How does a small helical protein grip a surface where nonpolar side chains lie scattered among charged ones? The target here, a DUF1292 domain-containing protein from Paenibacillaceae, offers strands and an adjoining helix on which aromatic and aliphatic groups mix with carboxylates and lysines. Covering the nonpolar groups releases water, but burying a charge without a partner is costly.

Target sequence: MNITIRNAQLEQVPEPERGYIGKVELVVEGHAEPYEVTLFTKRGKEWDYSLHFLNEPGKEEEILALETLISEDDDMFDRIIDAVWDFYEANEEQSASE

Starting design, an 81-residue minibinder: MSRLGRMLADLQRRAAEAQERAEEQGRPGLSAAIEFLIHVLNAIAKYLAGSEGASQIYLDLIEKNIDLAEYVLEEIEEALQ

Predicted complex (target, then binder):
């Protein structure tokens, strides 16, 4: 399964307790519709996620295959988490230079 | 209306109320989080509306989405108290 992480976004939530809510756009080669993973953590250590279609519903068998991969492949989940942190750090660096 | 439909409708109402409260309190960080949550709830509503005849595994995925949304909303509501 070929997965491209197309975009990621991270927000601090809630104040003053420092949780994070994130979203990651995934494109799977050969699948009908793109996906979004919503991520939530209270302290940045353990993440909860939910997988849904980005815009329009695609095929049930396709999203279920992706859900199985994300839930069972720790390397894939770590890649998603790393991407959201990488986007967050890039935004921090960009904001500091502007 | 299904059980998942009732749960989702309750979350949508509560999220709208939370957004109004966050705006009244002038808390843009919470407002941004609620916008994320409302987007997720709208996406779930599309899946649920199209789910007649769906497998139990697909319904379990939708319920997982609803459960995460509820968890996040509860954290937001607590922060607004």
């Amino acid at each position: 399964m070929n997965i491209t992480i197309r975009n990621a976004q991270l927000e601090q939530v809630p104040e003053p307790e420092r949780g994070y809510i994130g979203k990651v756009e995934l494109v799977v080669e050969g699948h009908a519709e793109p996906y979004e993973v919503t991520l939530f953590t209270k302290r940045g250590k353990e993440w909860d996620y939910s997988l849904h279609f980005l815009n329009e519903p695609g095929k049930e068998e396709e999203i279920l295959a992706l859900e199985t991969l994300i839930s069972e492949d720790d390397d894939m989940f770590d890649r998603i988490i790393d991407a959201v942190w990488d986007f967050y750090e890039a935004n921090e660096e960009q904001s500091a230079s502007e | 209306m299904s059980r998942l439909g009732r749960m989702l409708a309750d979350l949508q109402r509560r999220a709208a109320e939370a957004q109004e409260r966050a705006e009244e309190q002038g808390r843009p960080g919470l407002s941004a989080a609620i916008e994320f949550l409302i987007h997720v709830l709208n996406a779930i509503a599309k899946y649920l509306a199209g789910s007649e005849g769906a497998s139990q595994i697909y319904l379990d995925l939708i319920e997982k989405n609803i459960d995460l949304a509820e968890y996040v909303l509860e954290e937001i509501e607590e922060a607004l108290q």

All structures and binding effects described here are computed predictions rather than measurements. Each mutation is made in the binder and compared with the running best, initially the starting design.

## Round 1: K64R

K64R, in helix 3, is predicted to be neutral. Arginine keeps the salt bridge to target E67 but gives up lysine's packing and hydrogen bond with target Y49, while binder N65 loses its hydrogen bond to target S50. Those lost interactions seem to contribute little, and lysine stays.

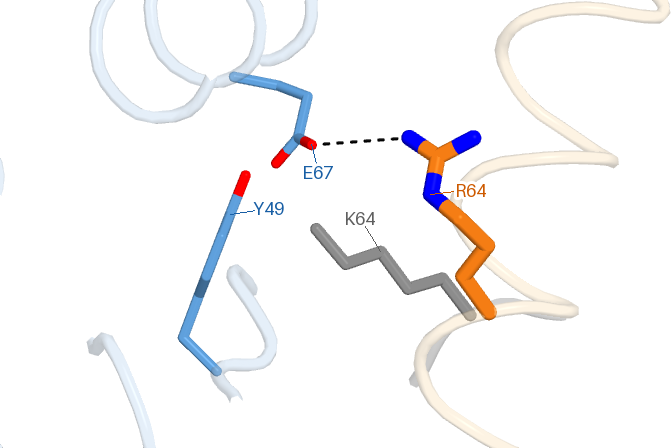
K64R beside target Y49 and E67, with the old side chain gray, the new one orange and target residues blue. Each close-up shows one of several predicted models, with close polar atoms joined by dashes; a bond that most other predictions lack is treated as absent in the text.

## Round 2: L30I

With L30I, predicted binding is unchanged. Leucine in helix 2 rests against P14 in a target loop, whereas its isomer only grazes that proline. Loosening this contact has no evident cost, and the mutation is set aside.

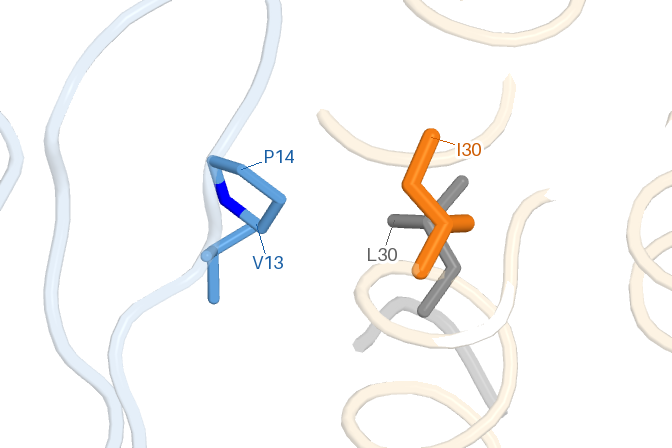
L30I with target V13 and P14.

## Round 3: E70R

The charge reversal E70R is predicted to be neutral. Neither side chain at this helix 3 position keeps in contact with the target, which probably explains the indifference. Glutamate remains.

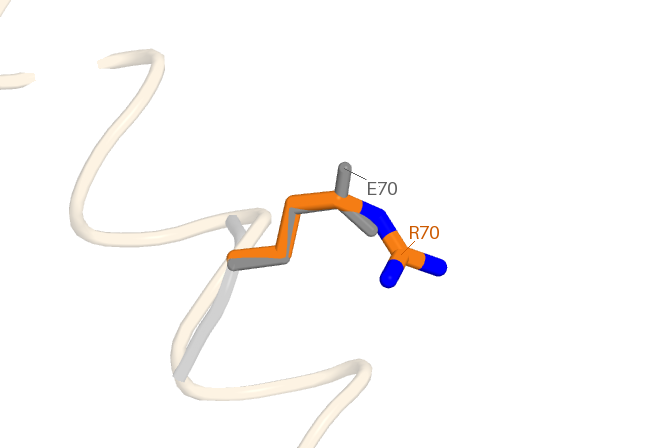
E70R, with no target residue near enough to draw.

## Round 4: A54S

A54S leaves predicted binding unchanged. From the loop between helices 2 and 3, alanine and serine alike merely brush target E60. Binder Y47 picks up a contact with target P57, but the starting design is still the running best.

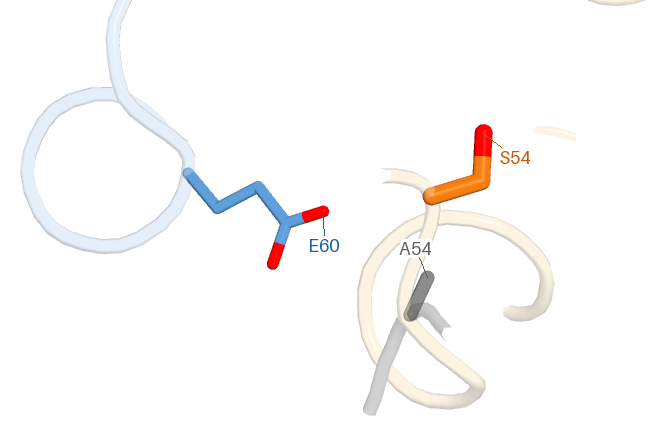
A54S near target E60.

## Round 5: F36W

F36W, in helix 2, is predicted to be neutral. Phenylalanine lies across target Q9, E11, I21, G22 and K23. The larger indole keeps I21 and trades the rest for target T38, L39 and F40, while binder H39 comes to touch target E36. The strands apparently accept either ring, and phenylalanine stays.

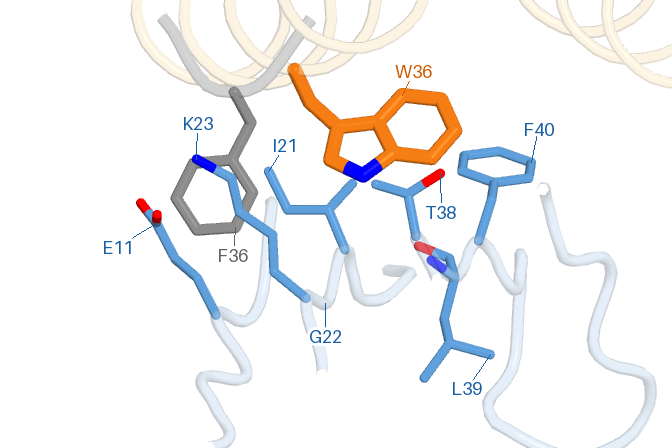
F36W among target E11, I21, G22, K23, T38, L39 and F40.

## Round 6: Y47D

Y47D is predicted to be beneficial and joins the running best. Tyrosine in helix 2 lies against target H52 and F53, hydrogen bonding to the histidine and to the F53 backbone. Aspartate keeps only the F53 interactions. Elsewhere, binder E75 gains packing against target K42, and binder N65 loses its hydrogen bond to target S50. These contacts do not readily explain the gain.

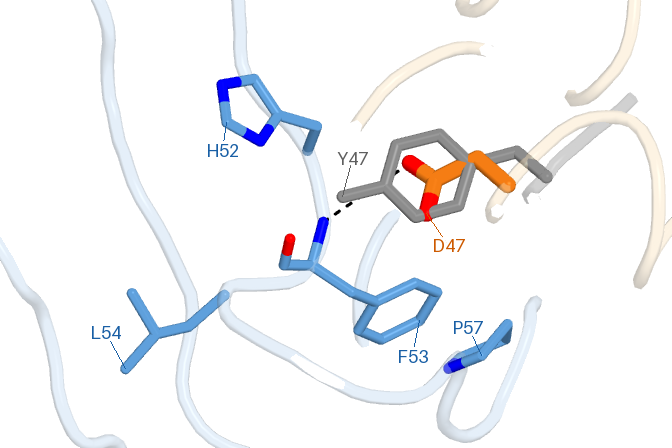
Y47D with target H52, F53, L54 and P57.

## Round 7: A54S

A54S, now made alongside D47, is again predicted to be neutral. This time the serine hydroxyl hydrogen bonds to target E60, which alanine hardly reaches. A surface hydrogen bond replaces bonds to water, so its net value may be small. Alanine is retained.

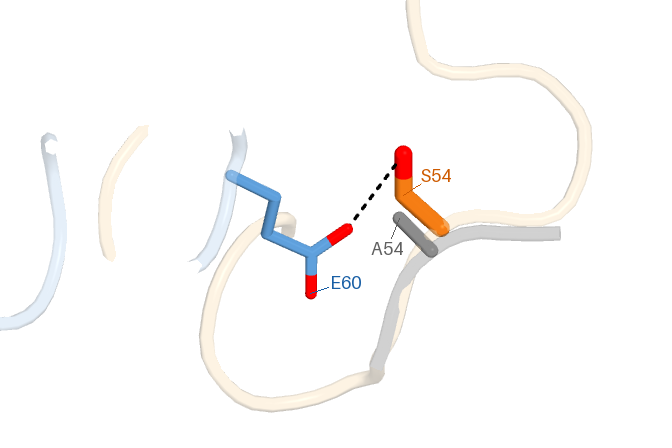
A54S and target E60.

## Round 8: L68F

With L68F, predicted binding is improved. Leucine in helix 3 covers target D48, Y49 and S50. Phenylalanine keeps these and extends to target T38, L39 and F40, while binder L61 gains contact with target L64. The broad, flat ring probably covers the strands more fully, and it is carried forward.

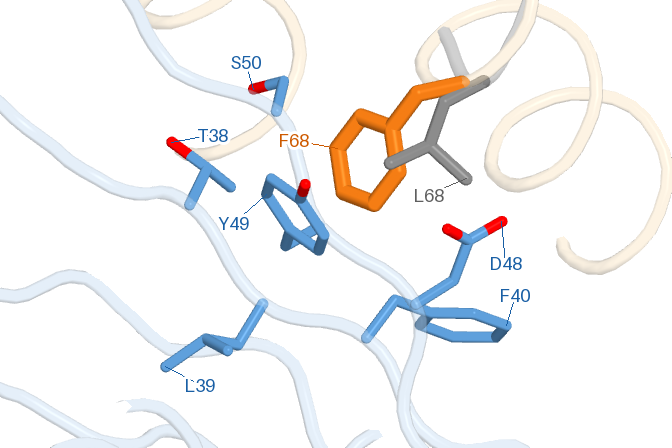
L68F against target T38, L39, F40, D48, Y49 and S50.

## Round 9: I57A

The truncation I57A is predicted to be neutral. Both residues at this helix 3 position touch L64 on the target helix, suggesting that a methyl group suffices here. The running best keeps isoleucine.

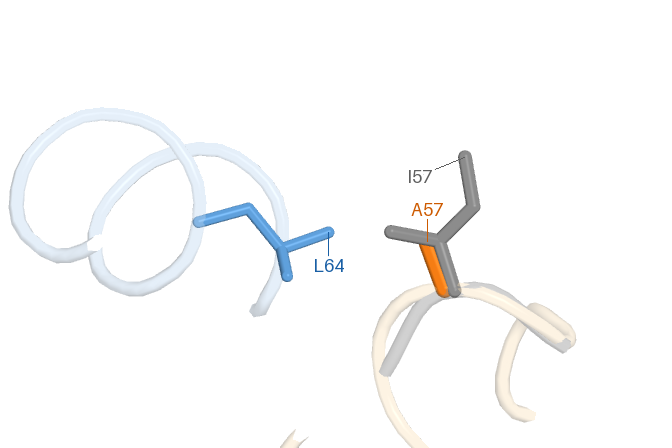
I57A next to target L64.

## Round 10: A33L

A33L is predicted to be strongly beneficial and is carried forward. Alanine in helix 2 touches target V13, whereas the longer leucine reaches target F40. Burying that aromatic ring against an aliphatic side chain is a plausible source of the gain.

Changes along the helix may also contribute: binder F36 gains target T38 and loses target G22, and binder H39 now meets target K23 and E36.

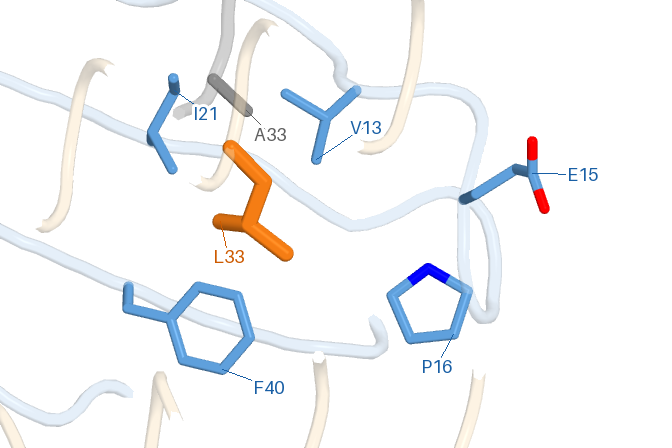
A33L with target V13, E15, P16, I21 and F40.

## Round 11: F68G

F68G reduces predicted binding. In the running best, the ring sits over target F40, D48, Y49 and S50, and glycine maintains none of this. Binder Y71 also loses target D48. New contacts, from binder F36 to target F40 and from binder I44 and N65 to target H52, do not compensate. Lost packing is the likely cause, perhaps compounded by glycine's poor helix propensity. Phenylalanine stays.

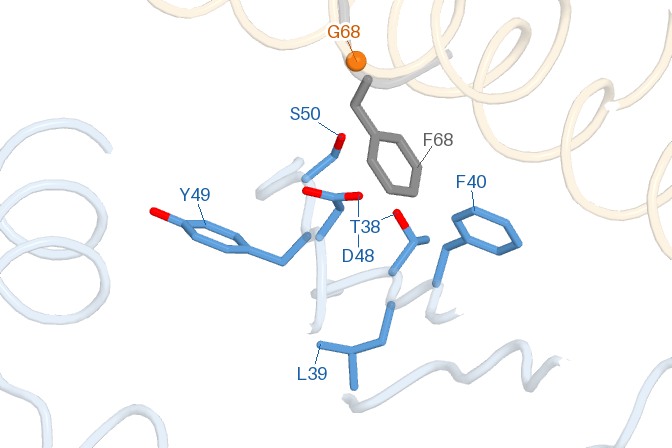
F68G facing target T38, L39, F40, D48, Y49 and S50.

## Round 12: Y58A

After Y58A, predicted binding is unchanged. Tyrosine in helix 3 nestles among target F53, E60, I63 and L64, while alanine reaches only E60. A side chain can thus look well engaged yet be dispensable in the prediction. The mutation is not adopted.

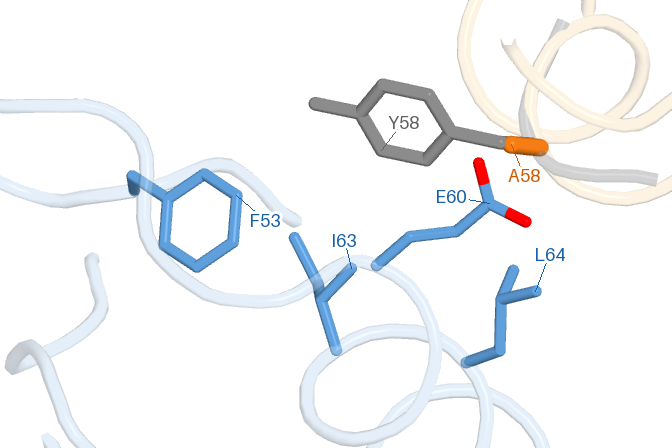
Y58A with target F53, E60, I63 and L64.

## Round 13: Y58N

Y58N is predicted to be deleterious, so tyrosine remains. Asparagine still touches target E60 and L64 but loses F53 and I63. Since alanine is tolerated, removing the ring cannot be the whole explanation. More likely, the polar amide sheds water beside a leucine without gaining a hydrogen bond to the target, or it suits the helix less well than alanine.

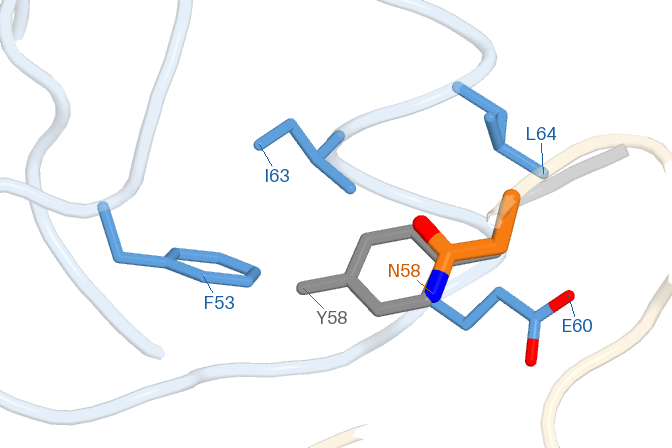
Y58N beside target F53, E60, I63 and L64.

## Round 14: E75F

E75F, in helix 3, leaves predicted binding unchanged. Glutamate lies against target F40 and K42 and forms a salt bridge with the lysine. Phenylalanine keeps the packing and adds target P16, but cannot pair with the charge. Gain and loss may cancel, and glutamate is kept.

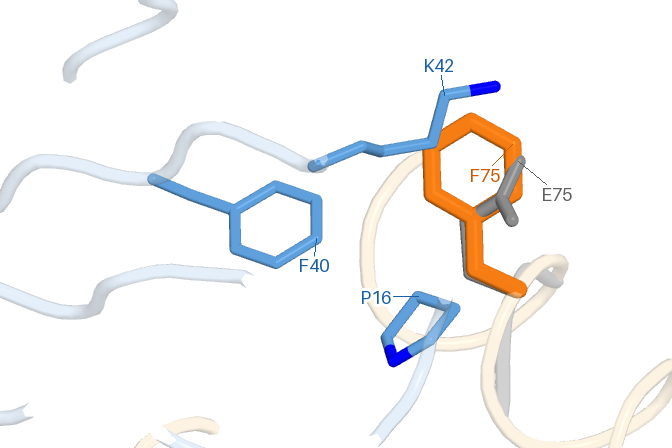
E75F near target P16, F40 and K42.

## Round 15: D47E

D47E is predicted to be neutral. Both acids touch target H52, but the longer one hydrogen bonds to that histidine instead of the target F53 backbone. Binder N65 also gains contact with H52. Either hydrogen bond seems to serve a carboxylate here, and aspartate stays.

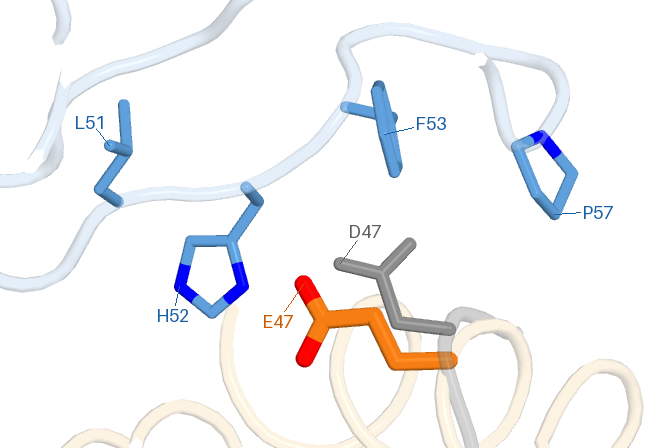
D47E with target L51, H52, F53 and P57.

## Round 16: F36D

With F36D, predicted binding is greatly reduced. Phenylalanine now rests on target I21 and T38. Aspartate keeps I21 and forms a salt bridge with target K23, but loses T38 and sits near the like charge of target E11. Binder H39 also parts from target K23 and E36.

Gains elsewhere, including a salt bridge from binder K46 to target E56, fall short. Given that tryptophan was tolerated on the starting design, the probable causes are lost nonpolar cover and charge repulsion. The mutation is rejected.

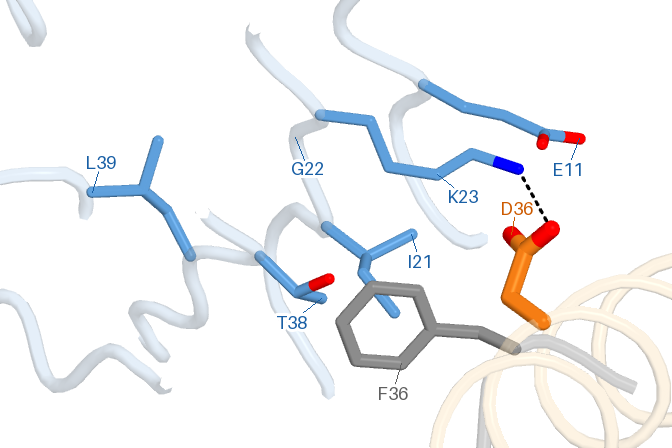
F36D among target E11, I21, G22, K23, T38 and L39.

## What the target asks of a binder

The best design overall is A33L+Y47D+L68F. Its predicted binding is greatly improved over the start, and its interface is modelled with confidence.

Final sequence: MSRLGRMLADLQRRAAEAQERAEEQGRPGLSALIEFLIHVLNAIAKDLAGSEGASQIYLDLIEKNIDFAEYVLEEIEEALQ

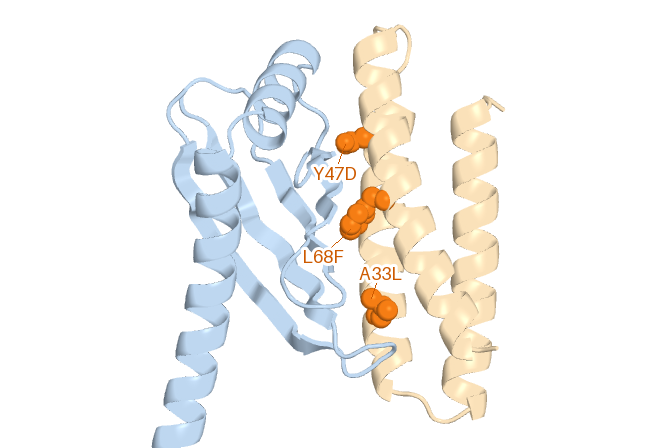
The final complex, with the target pale blue, the binder pale orange and the side chains of A33L+Y47D+L68F as orange spheres.

The predictions favor substantial nonpolar side chains over the target's strands: leucine at binder position 33 against target F40, an aromatic ring at 36 over target I21 and T38, and phenylalanine at 68 spanning target F40 and D48 to S50. At binder position 47, beside target H52 and F53, they favor aspartate over tyrosine, with glutamate doing about as well as aspartate.

Binder positions 30, 54, 57, 64, 70 and 75 tolerate the substitutions tried, without predicted benefit, and 58 accepts tyrosine or alanine. The predictions disfavor glycine at 68, asparagine at 58 and especially aspartate at 36, where a new salt bridge appears a poor exchange for an aromatic ring.